The target was the bacterial ribosomal subunit interface protein.

Target sequence: MIININAKGVDLTEALKKYVTEKVESLQKFYENIQQADIEIGKRSEHHNKGKIFYTKVNLFVPSTTVRMEKDAEDLYKSIDKAKDHLKVELEKMKEKQRQTDREEIRDNKEYCLEDEY

Starting antibody Fv, numbered sequentially along each chain: VH: EVQLVESGGGLVQPGGSLRLSCAASGFTFSNYSMNWVRQAPGKGLEWVGEIKNKANSYTTHYAESVKGRFTISRDDSKNSLYLQMNSLKTEDTAVYYCAREHTGYSFDSDGDSENGPWGQGTTVTVSS VL: DIVMTQTPLSLSVTPGQPASISCKSSQSLGRNEYSVDLNWVLQKPGQSPQRLIYEMSLRFSGVPDRFSGSGSGTDFTLKISRVEAEDVGVYYCMQDYDVPTFGQGTKLEIK

Backbone model:
């Protein structure tokens, strides 16, 4: 997986880069063939009463589509965790949907063969 | 083991003061925001306040019902959370729980799905 | 402050049947549809509270998959697909988008 990280309004420290890389790489356990992850982590300029001004935005590129996620939190690491947790759930849903489609194609091919003579 | 243990509860007269402590163990305390939550006898849960972690400058927030009377502090070197309660009222009678935030910043890959612990609570009774 | 309103306040369920608890917030609980700061908490009789669901629909480790959370806008639902005797207690929704607030609680009993 190719991982691109862009930081806005915050310093991309080695600790932060390692943290986000490890969390996003862990997503490969739940979905095969994630090709690339474009990650933006940053700080919004607007005020929030609890300081939920930090965000993580992730675009995961798989062969069929792009999975997008954006989460806000009161610190950068928490926003990364939220984004990873929700991406995991989305990837698991996509994998199960793909399994159902594969099963339906096998059944349809059997039905077509039974009908066809000549 | 991850644990939170509250102490310092007791009986106090209206207008009095009391200081609660919460001892944390089994996790990197300085990485987490901490909360106080209370429950009056036979009533529901009420959030009291929070203190954020070091990375967020230990910022505090309070429920309107306790603003100006309660102060939350922490000592990361002692893994301890505190609640200083002043000008106590009878409606402050409750079991007080400390709780770690449920989603925390962590360098441990296993920590992001774990339930944030709650203590067993300490009872504060404000009565004449 | 954001007001959280739960319905029903009490629920009596036959073992093995589903249960549904509604929670409504007085305003949106996030900046966008991907970020929903809505949590579900259970307090079993004589115990400290325990967390069930965070971010509207994510289960904490160890929470059975018969618990599910959903919602849109300001309307949220906790569902238990098949109620068991161990599910007895008071369920709270709680938002932590702003100053955290709890719903009134829903007491679940077995009949």
């Amino acid at each position: 997986m190719i991982i691109n990280i862009n930081a806005k309004g915050v310093d991309l420290t080695e600790a932060l880069k390692k943290y986000v890389t490890e969390k996003v790489e862990s997503l490969q356990k739940f979905y095969e063939n994630i090709q690339q992850a474009d990650i933006e982590i940053g700080k919004r300029s607007e005020h929030h009463n609890k300081g939920k001004i930090f965000y993580t935005k992730v675009n995961l590129f798989v062969p069929s589509t792009t999975v997008r996620m954006e989460k806000d939190a009161e610190d950068l690491y928490k926003s990364i965790d939220k984004a990873k947790d929700h991406l995991k759930v989305e990837l698991e849903k996509m994998k199960e949907k793909q399994r159902q489609t594969d099963r339906e194609e096998i059944r349809d091919n059997k039905e077509y063969c039974l009908e066809d003579e000549y | 083991e991850v644990q939170l243990v509250e102490s310092g509860g007791g009986l106090v007269q209206p207008g009095g003061s009391l200081r609660l402590s919460c001892a944390a163990s089994g996790f990197t305390f300085s990485n987490y925001s901490m909360n106080w939550v209370r429950q009056a006898p036979g009533k529901g849960l009420e959030w009291v306040g929070e203190i954020k972690n070091k990375a967020n400058s230990y910022t505090t927030h309070y429920a309107e019902s306790v603003k100006g009377r309660f102060t939350i502090s922490r000592d990361d070197s002692k893994n301890s959370l505190y609640l200083q309660m002043n000008s106590l009222k009878t409606e402050d009678t409750a079991v007080y729980y400390c709780a770690r935030e449920h989603t925390g910043y962590s360098f441990d890959s296993d920590g992001d799905s774990e339930n944030g612990p709650w203590g067993q609570g300490t009872t504060v009774t404000v009565s004449s | 402050d954001i007001v959280m309103t739960q319905t029903p306040l009490s629920l009596s369920v036959t073992p093995g049947q589903p249960a549904s608890i509604s929670c409504k917030s007085s305003q949106s609980l996030g900046r966008n549809e991907y970020s929903v700061d809505l949590n579900w908490v259970l307090q079993k009789p004589g115990q400290s509270p325990q967390r069930l669901i965070y971010e509207m629909s994510l289960r904490f480790s160890g929470v059975p998959d018969r618990f599910s959370g959903s919602g849109s806008g300001t309307d949220f639902t906790l569902k238990i697909s098949r109620v068991e005797a161990e599910d007895v207690g008071v369920y709270y929704c709680m938002q932590d988008y702003d100053v955290p607030t709890f719903g009134q609680g829903t007491k679940l009993e077995i009949k």

Nothing here was measured in a lab: the structures and binding effects are all computational predictions.

The first round paired heavy N53Y with light S35D, and the swaps were likely beneficial for binding relative to the starting design. Heavy N53 had only grazed target D75, whereas the tyrosine hydrogen-bonded to it and rested against both D75 and K78. Light D35 replaced a loosely engaged serine and formed a salt bridge with target K82 and a hydrogen bond to the backbone of D72, despite sitting near that residue's negative charge. Either swap could have driven the gain, and both were carried forward in the incumbent, the best design so far.

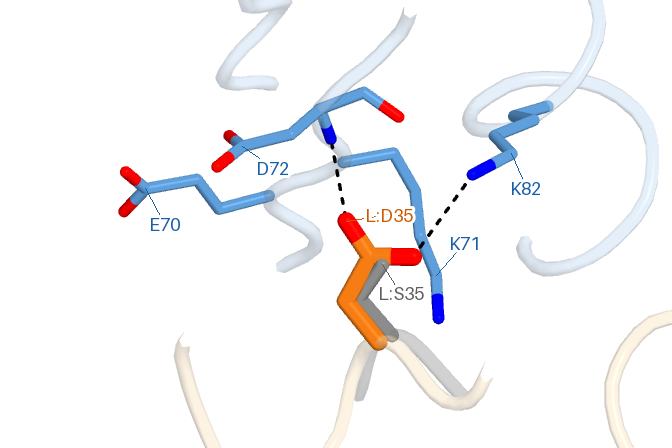
Light S35D beside target E70, K71, D72 and K82, with the old side chain in gray, the new one in orange and target residues in blue. These views use one predicted model apiece and draw its polar contacts as dashes; the text follows the consensus of the predictions, so the two can differ.

In round two, the heavy S106D and light Y97F variant was predicted to bind about as well as the incumbent. Light F97 lay against target H48 and kept the tyrosine's backbone hydrogen bond, suggesting that the hydroxyl mattered little. Heavy D106 lost the serine's backbone hydrogen bond to target K23. Neither swap was kept.

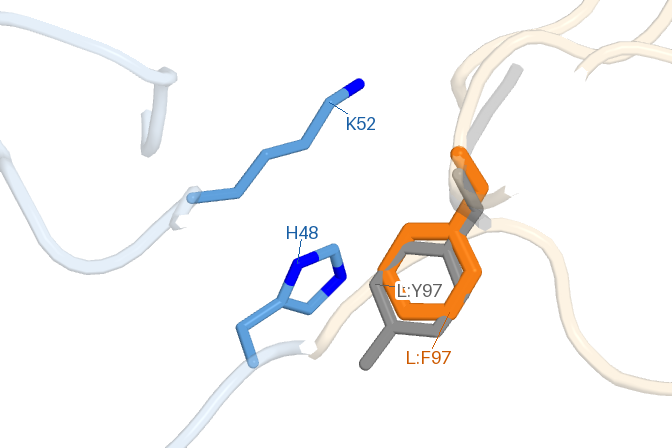
Light Y97F with target H48 and K52.

The short version for heavy K52M with light Y54H: likely better binding. Heavy K52 had formed a salt bridge with target E74, but it also sat close to the target's K50 and K78. Methionine settled against target E74 and K78 without bringing a charge, so relief from repulsion may have outweighed the lost bridge. In the framework, light H54 gave up the tyrosine's hydrogen bond to target D85. Both swaps joined the incumbent, though their separate effects remained unknown.

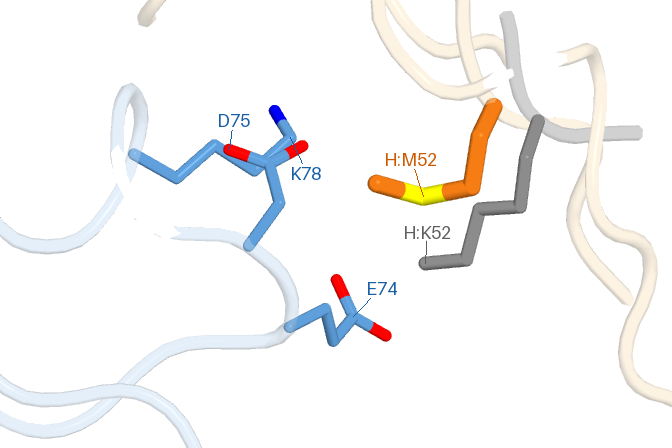
Heavy K52M near target E74, D75 and K78.

Round four brought heavy S109W and light Y97H, and the variant's computed affinity was lower than the incumbent's. The tryptophan leaned on target E22 and S26 but gave up the serine's hydrogen bond to K29, and neighboring heavy D110 lost its salt bridge to the same lysine. Light H97 retained the backbone bond to target H48. The added bulk was perhaps poor compensation for the lost polar contacts.

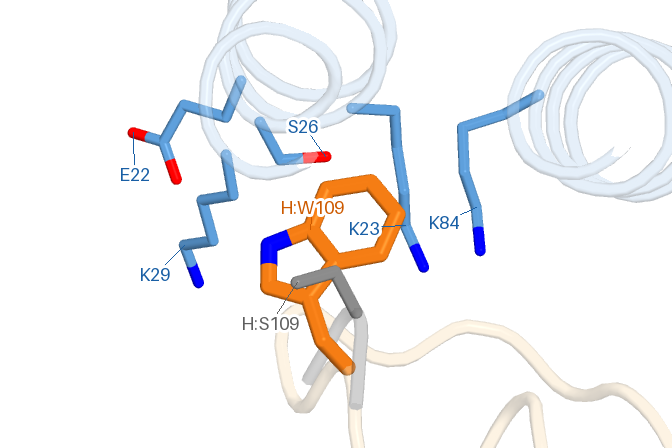
Heavy S109W among target E22, K23, S26, K29 and K84.

For the variant combining heavy D112K, light R31K and light Y34M, the modelled strength of binding shrank. Light R31 had formed salt bridges with target E46 and D72 and a hydrogen bond to the backbone of K52. Lysine kept only the unfavorable proximity to target R44, hinting that arginine's reach and branched tip mattered beyond its charge. Light M34 held on to target M69 but not R68, while heavy K112 scarcely reached target K88.

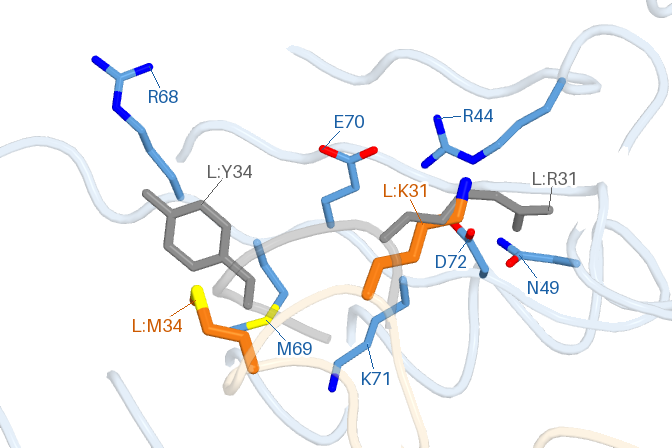
Light R31K and Y34M with target residues including R44, R68, M69 and D72.

In round six, heavy D108Y, light D35Y and light Y97D were together likely very detrimental to binding. In the incumbent, light D35 formed salt bridges with target K71 and K82, which a neutral tyrosine could not replace. Light D97 also lost the backbone hydrogen bond to target H48. Heavy position 108 made little contact either way, so the light chain losses offered the more plausible explanation.

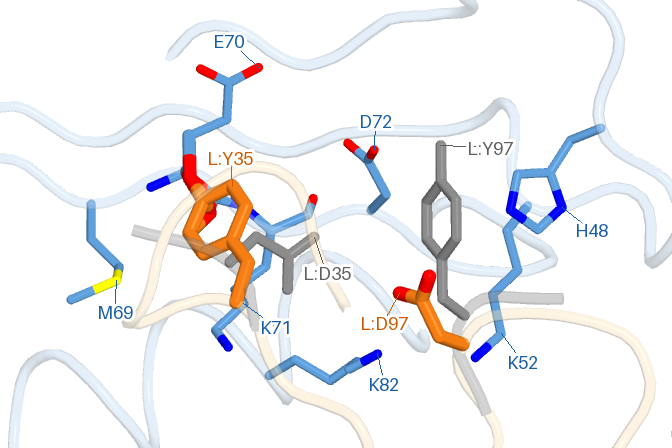
Light D35Y and Y97D with target residues including H48, K52, K71 and K82.

The next variant, carrying heavy Y53N, heavy F107N and light R31Y, was predicted to bind far worse. It could not be placed reliably on the target, leaving its new contacts unknown. The swaps removed the tyrosine beside target D75 and K78, the ring against target K18, Y19 and E22, and the arginine paired with target E46 and D72. Any of those losses could have contributed.

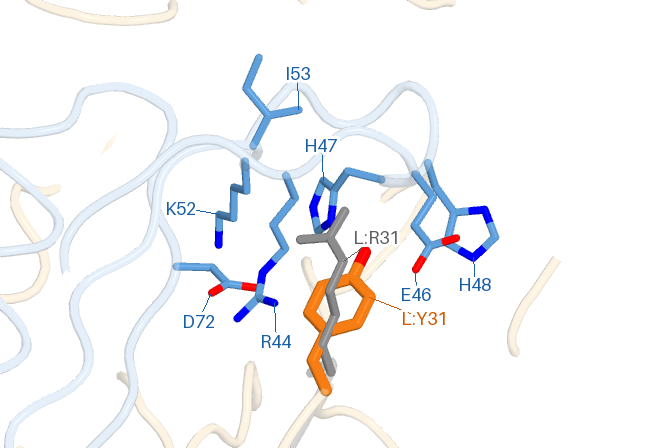
Light R31Y with target residues including R44, E46, K52 and D72.

The verdict on heavy E50N with heavy G104F: likely worse binding. The phenylalanine lay against target D81, K82 and D85, where glycine had offered almost nothing. However, heavy N50 lost the salt bridge to target K50, and heavy M52 and Y53 came away from target K78. Light D96 picked up a bridge to target K50, but the new contacts apparently did not repay the disruption.

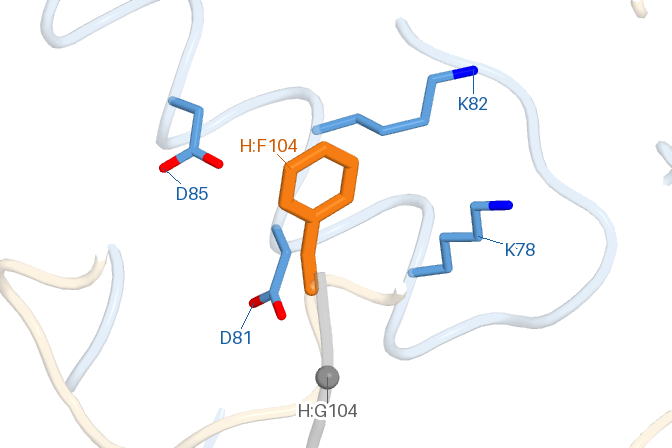
Heavy G104F beside target K78, D81, K82 and D85.

With heavy F107D and light E55V in round nine, predicted affinity was far lower than the incumbent's. Heavy D107 found no stable contact where the ring had covered target K18, Y19 and E22. Light V55 touched target D85, H86 and V89 but could not replace the glutamate's salt bridges to K71 and K82. The binder also shifted on the target, plausibly because both chains had lost an anchor.

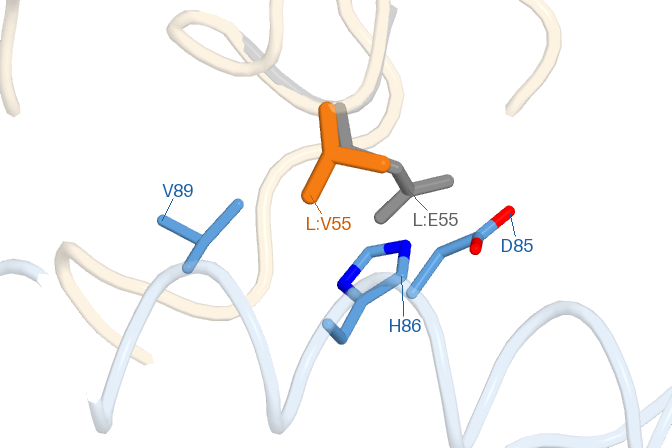
Light E55V near target D85, H86 and V89, with the old binder superimposed on the new pose.

For the heavy S109D and light D37W variant, the computed strength of binding fell sharply. Light D37 had formed salt bridges with target K52 and K82. Tryptophan pressed against those lysines, as well as target D72 and A73, but offered no countercharge, which was probably a poor trade. Heavy D109 also lost the serine's hydrogen bond to target K29.

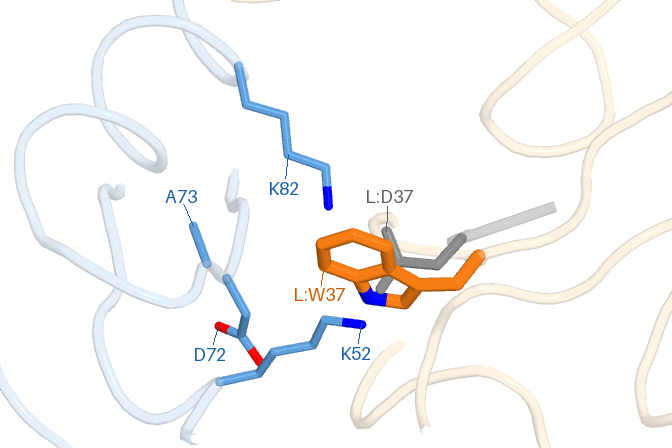
Light D37W among target K52, D72, A73 and K82.

Round eleven's swaps, light D35L, E55A and V99D, were likely very harmful to binding relative to the incumbent. No dependable model of the complex emerged. Light D35 and E55 had each paired with target K71 and K82, so making both nonpolar probably left those lysines short of partners. Light V99 had only brushed target N49 and K50, and the effect of an acid there was unclear.

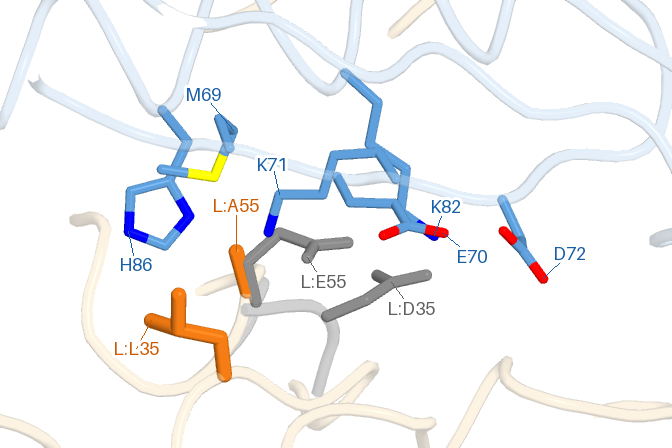
Light D35L and E55A, overlaid on the earlier design's pose, near target residues including K71, D72, K82 and H86.

The heavy E101D and light R31L variant was expected to bind much worse. Heavy D101 gained a salt bridge to target K78, which the glutamate had hardly reached. Light L31, however, merely rested against target R44 and D72, without the arginine's salt bridges or its bond to the K52 backbone. Heavy E50 also lost its bridge to target K50. As in round five, the result was consistent with a need for arginine's polar contacts.

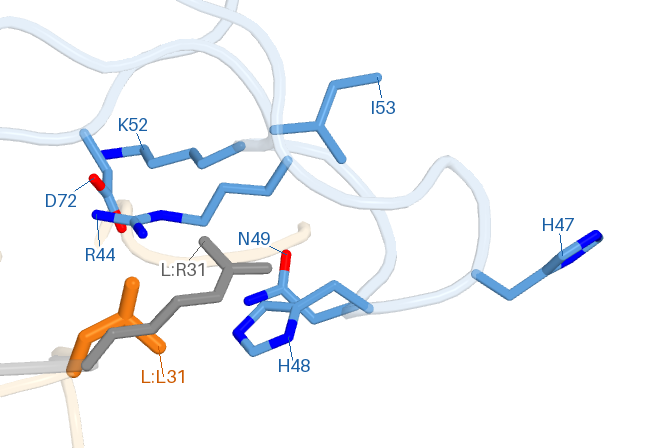
Light R31L with target residues including R44, H48, K52 and D72.

In brief, for light D37W with light D98L: likely far worse binding. The placement of this variant was too uncertain to read contacts from. The original aspartates had supplied salt bridges to target K52 and K82 and a hydrogen bond to target N49, respectively. Light D37W had now accompanied a large drop with different partners, which cast suspicion on it without isolating it.

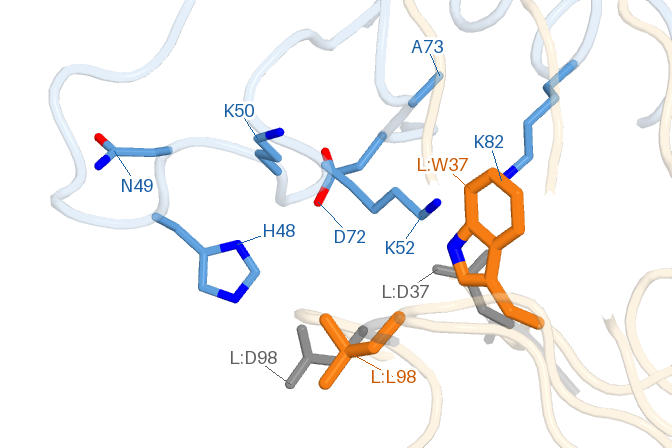
Light D37W and D98L with target residues including N49, K52, D72 and K82.

Round fourteen tried heavy F107K and light E55Y, and modelled affinity came out far below the incumbent's. The lysine only skimmed the target helix around Y19 and E22, where phenylalanine had sat closely. Light Y55 stayed against target K82 but lost the salt bridges to it and to K71. As in round nine, these positions changed together, so the costs of losing the ring and the acid could not be separated.

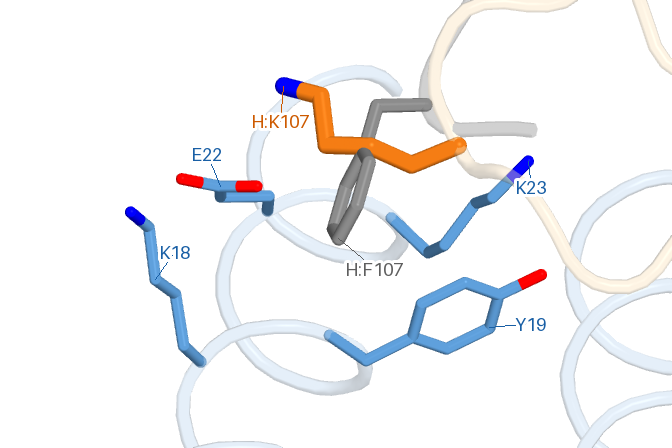
Heavy F107K beside target K18, Y19, E22 and K23.

For heavy Y105D with light D37E, the predicted strength of binding shrank greatly. Light E37 preserved the salt bridges to target K52 and K82. Heavy Y105 had nestled against target Y19 and Y77, whereas the aspartate made only glancing contact with target D81. Losing that aromatic cluster seemed the likelier cause, although the longer light chain acid may have had its own cost.

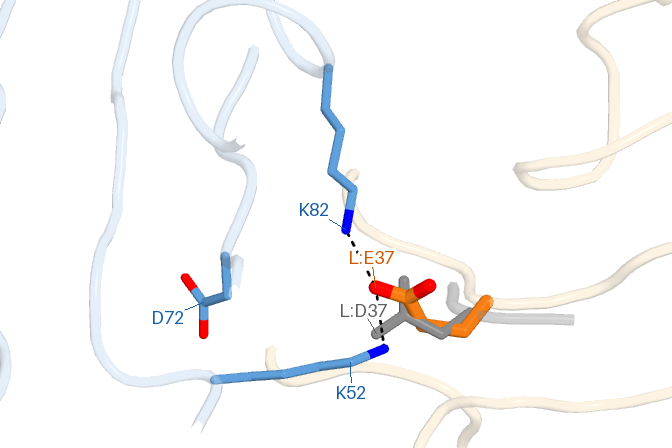
Light D37E with target K52, D72 and K82.

In round sixteen, heavy S106D with light D98E was likely detrimental to binding. Heavy D106 kept the backbone hydrogen bonds to target Y19 and K23. Light E98 still hydrogen-bonded to target N49 but no longer fitted closely against it, and light N32 lost its bond to the backbone of target E70. The longer acid may have suited the site less well, but these modest changes did not fully explain the result.

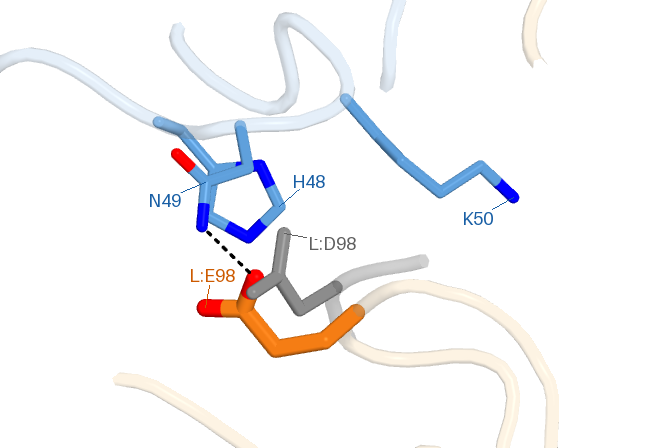
Light D98E near target H48, N49 and K50.

The variant with heavy S33D, heavy S106D and light V99I was predicted to bind better. Heavy D33 turned the serine's hydrogen bond with target K78 into a salt bridge, and heavy T103 came into contact with the same lysine as heavy M52 left it. Heavy D106 kept a backbone bond to target K23 but not Y19, and light I99 remained peripheral. The new charge pair was the most plausible source of the gain, though it was never tested alone. All three swaps entered the incumbent.

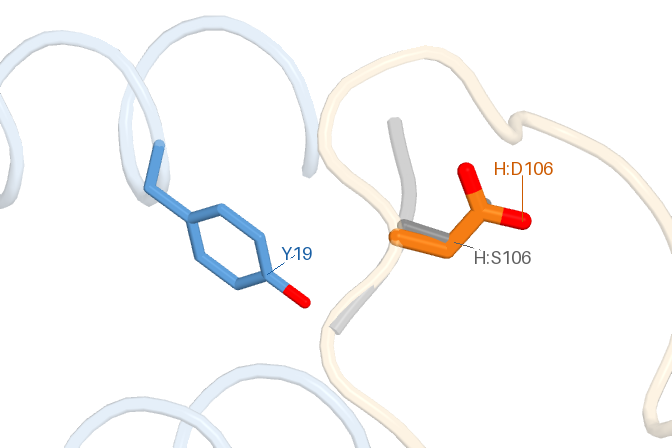
Heavy S106D beside target Y19.

That design was the best overall, with a confidently modelled interface and far better predicted binding than the start. It carried heavy S33D, K52M, N53Y and S106D, together with light S35D, Y54H and V99I.

Final design: VH: EVQLVESGGGLVQPGGSLRLSCAASGFTFSNYDMNWVRQAPGKGLEWVGEIMYKANSYTTHYAESVKGRFTISRDDSKNSLYLQMNSLKTEDTAVYYCAREHTGYDFDSDGDSENGPWGQGTTVTVSS VL: DIVMTQTPLSLSVTPGQPASISCKSSQSLGRNEYDVDLNWVLQKPGQSPQRLIHEMSLRFSGVPDRFSGSGSGTDFTLKISRVEAEDVGVYYCMQDYDIPTFGQGTKLEIK

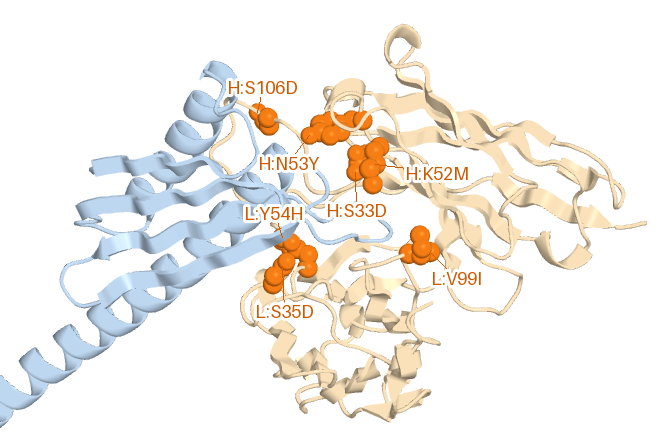
The final complex, with the target in pale blue, the binder in pale orange and side chains that differ from the start as orange spheres.

Above all, the predictions favored a binder that met this target's lysines with acids. Light D35, D37 and E55 surrounded target K82, with light D37 also reaching target K52 and light E55 reaching target K71. Heavy D33 and E50 paired with target K78 and K50, respectively. Nearby, the favored designs had a neutral methionine at heavy 52 and a tyrosine at heavy 53 that bonded to target D75. The acidic patch at target E46 and D72 was best served by arginine at light 31. Aromatic rings at heavy 105 and 107 suited the surface around target Y19 and Y77, while light Y97 and D98 held the target loop at H48 and N49.

The predictions argued against trading those acids for neutral or bulky residues, putting charged or small polar side chains in place of heavy Y105 and F107, and replacing light R31, even with lysine. Because the swaps always came in groups, each of these preferences remained an inference, but new surface contact repeatedly failed to make up for lost salt bridges.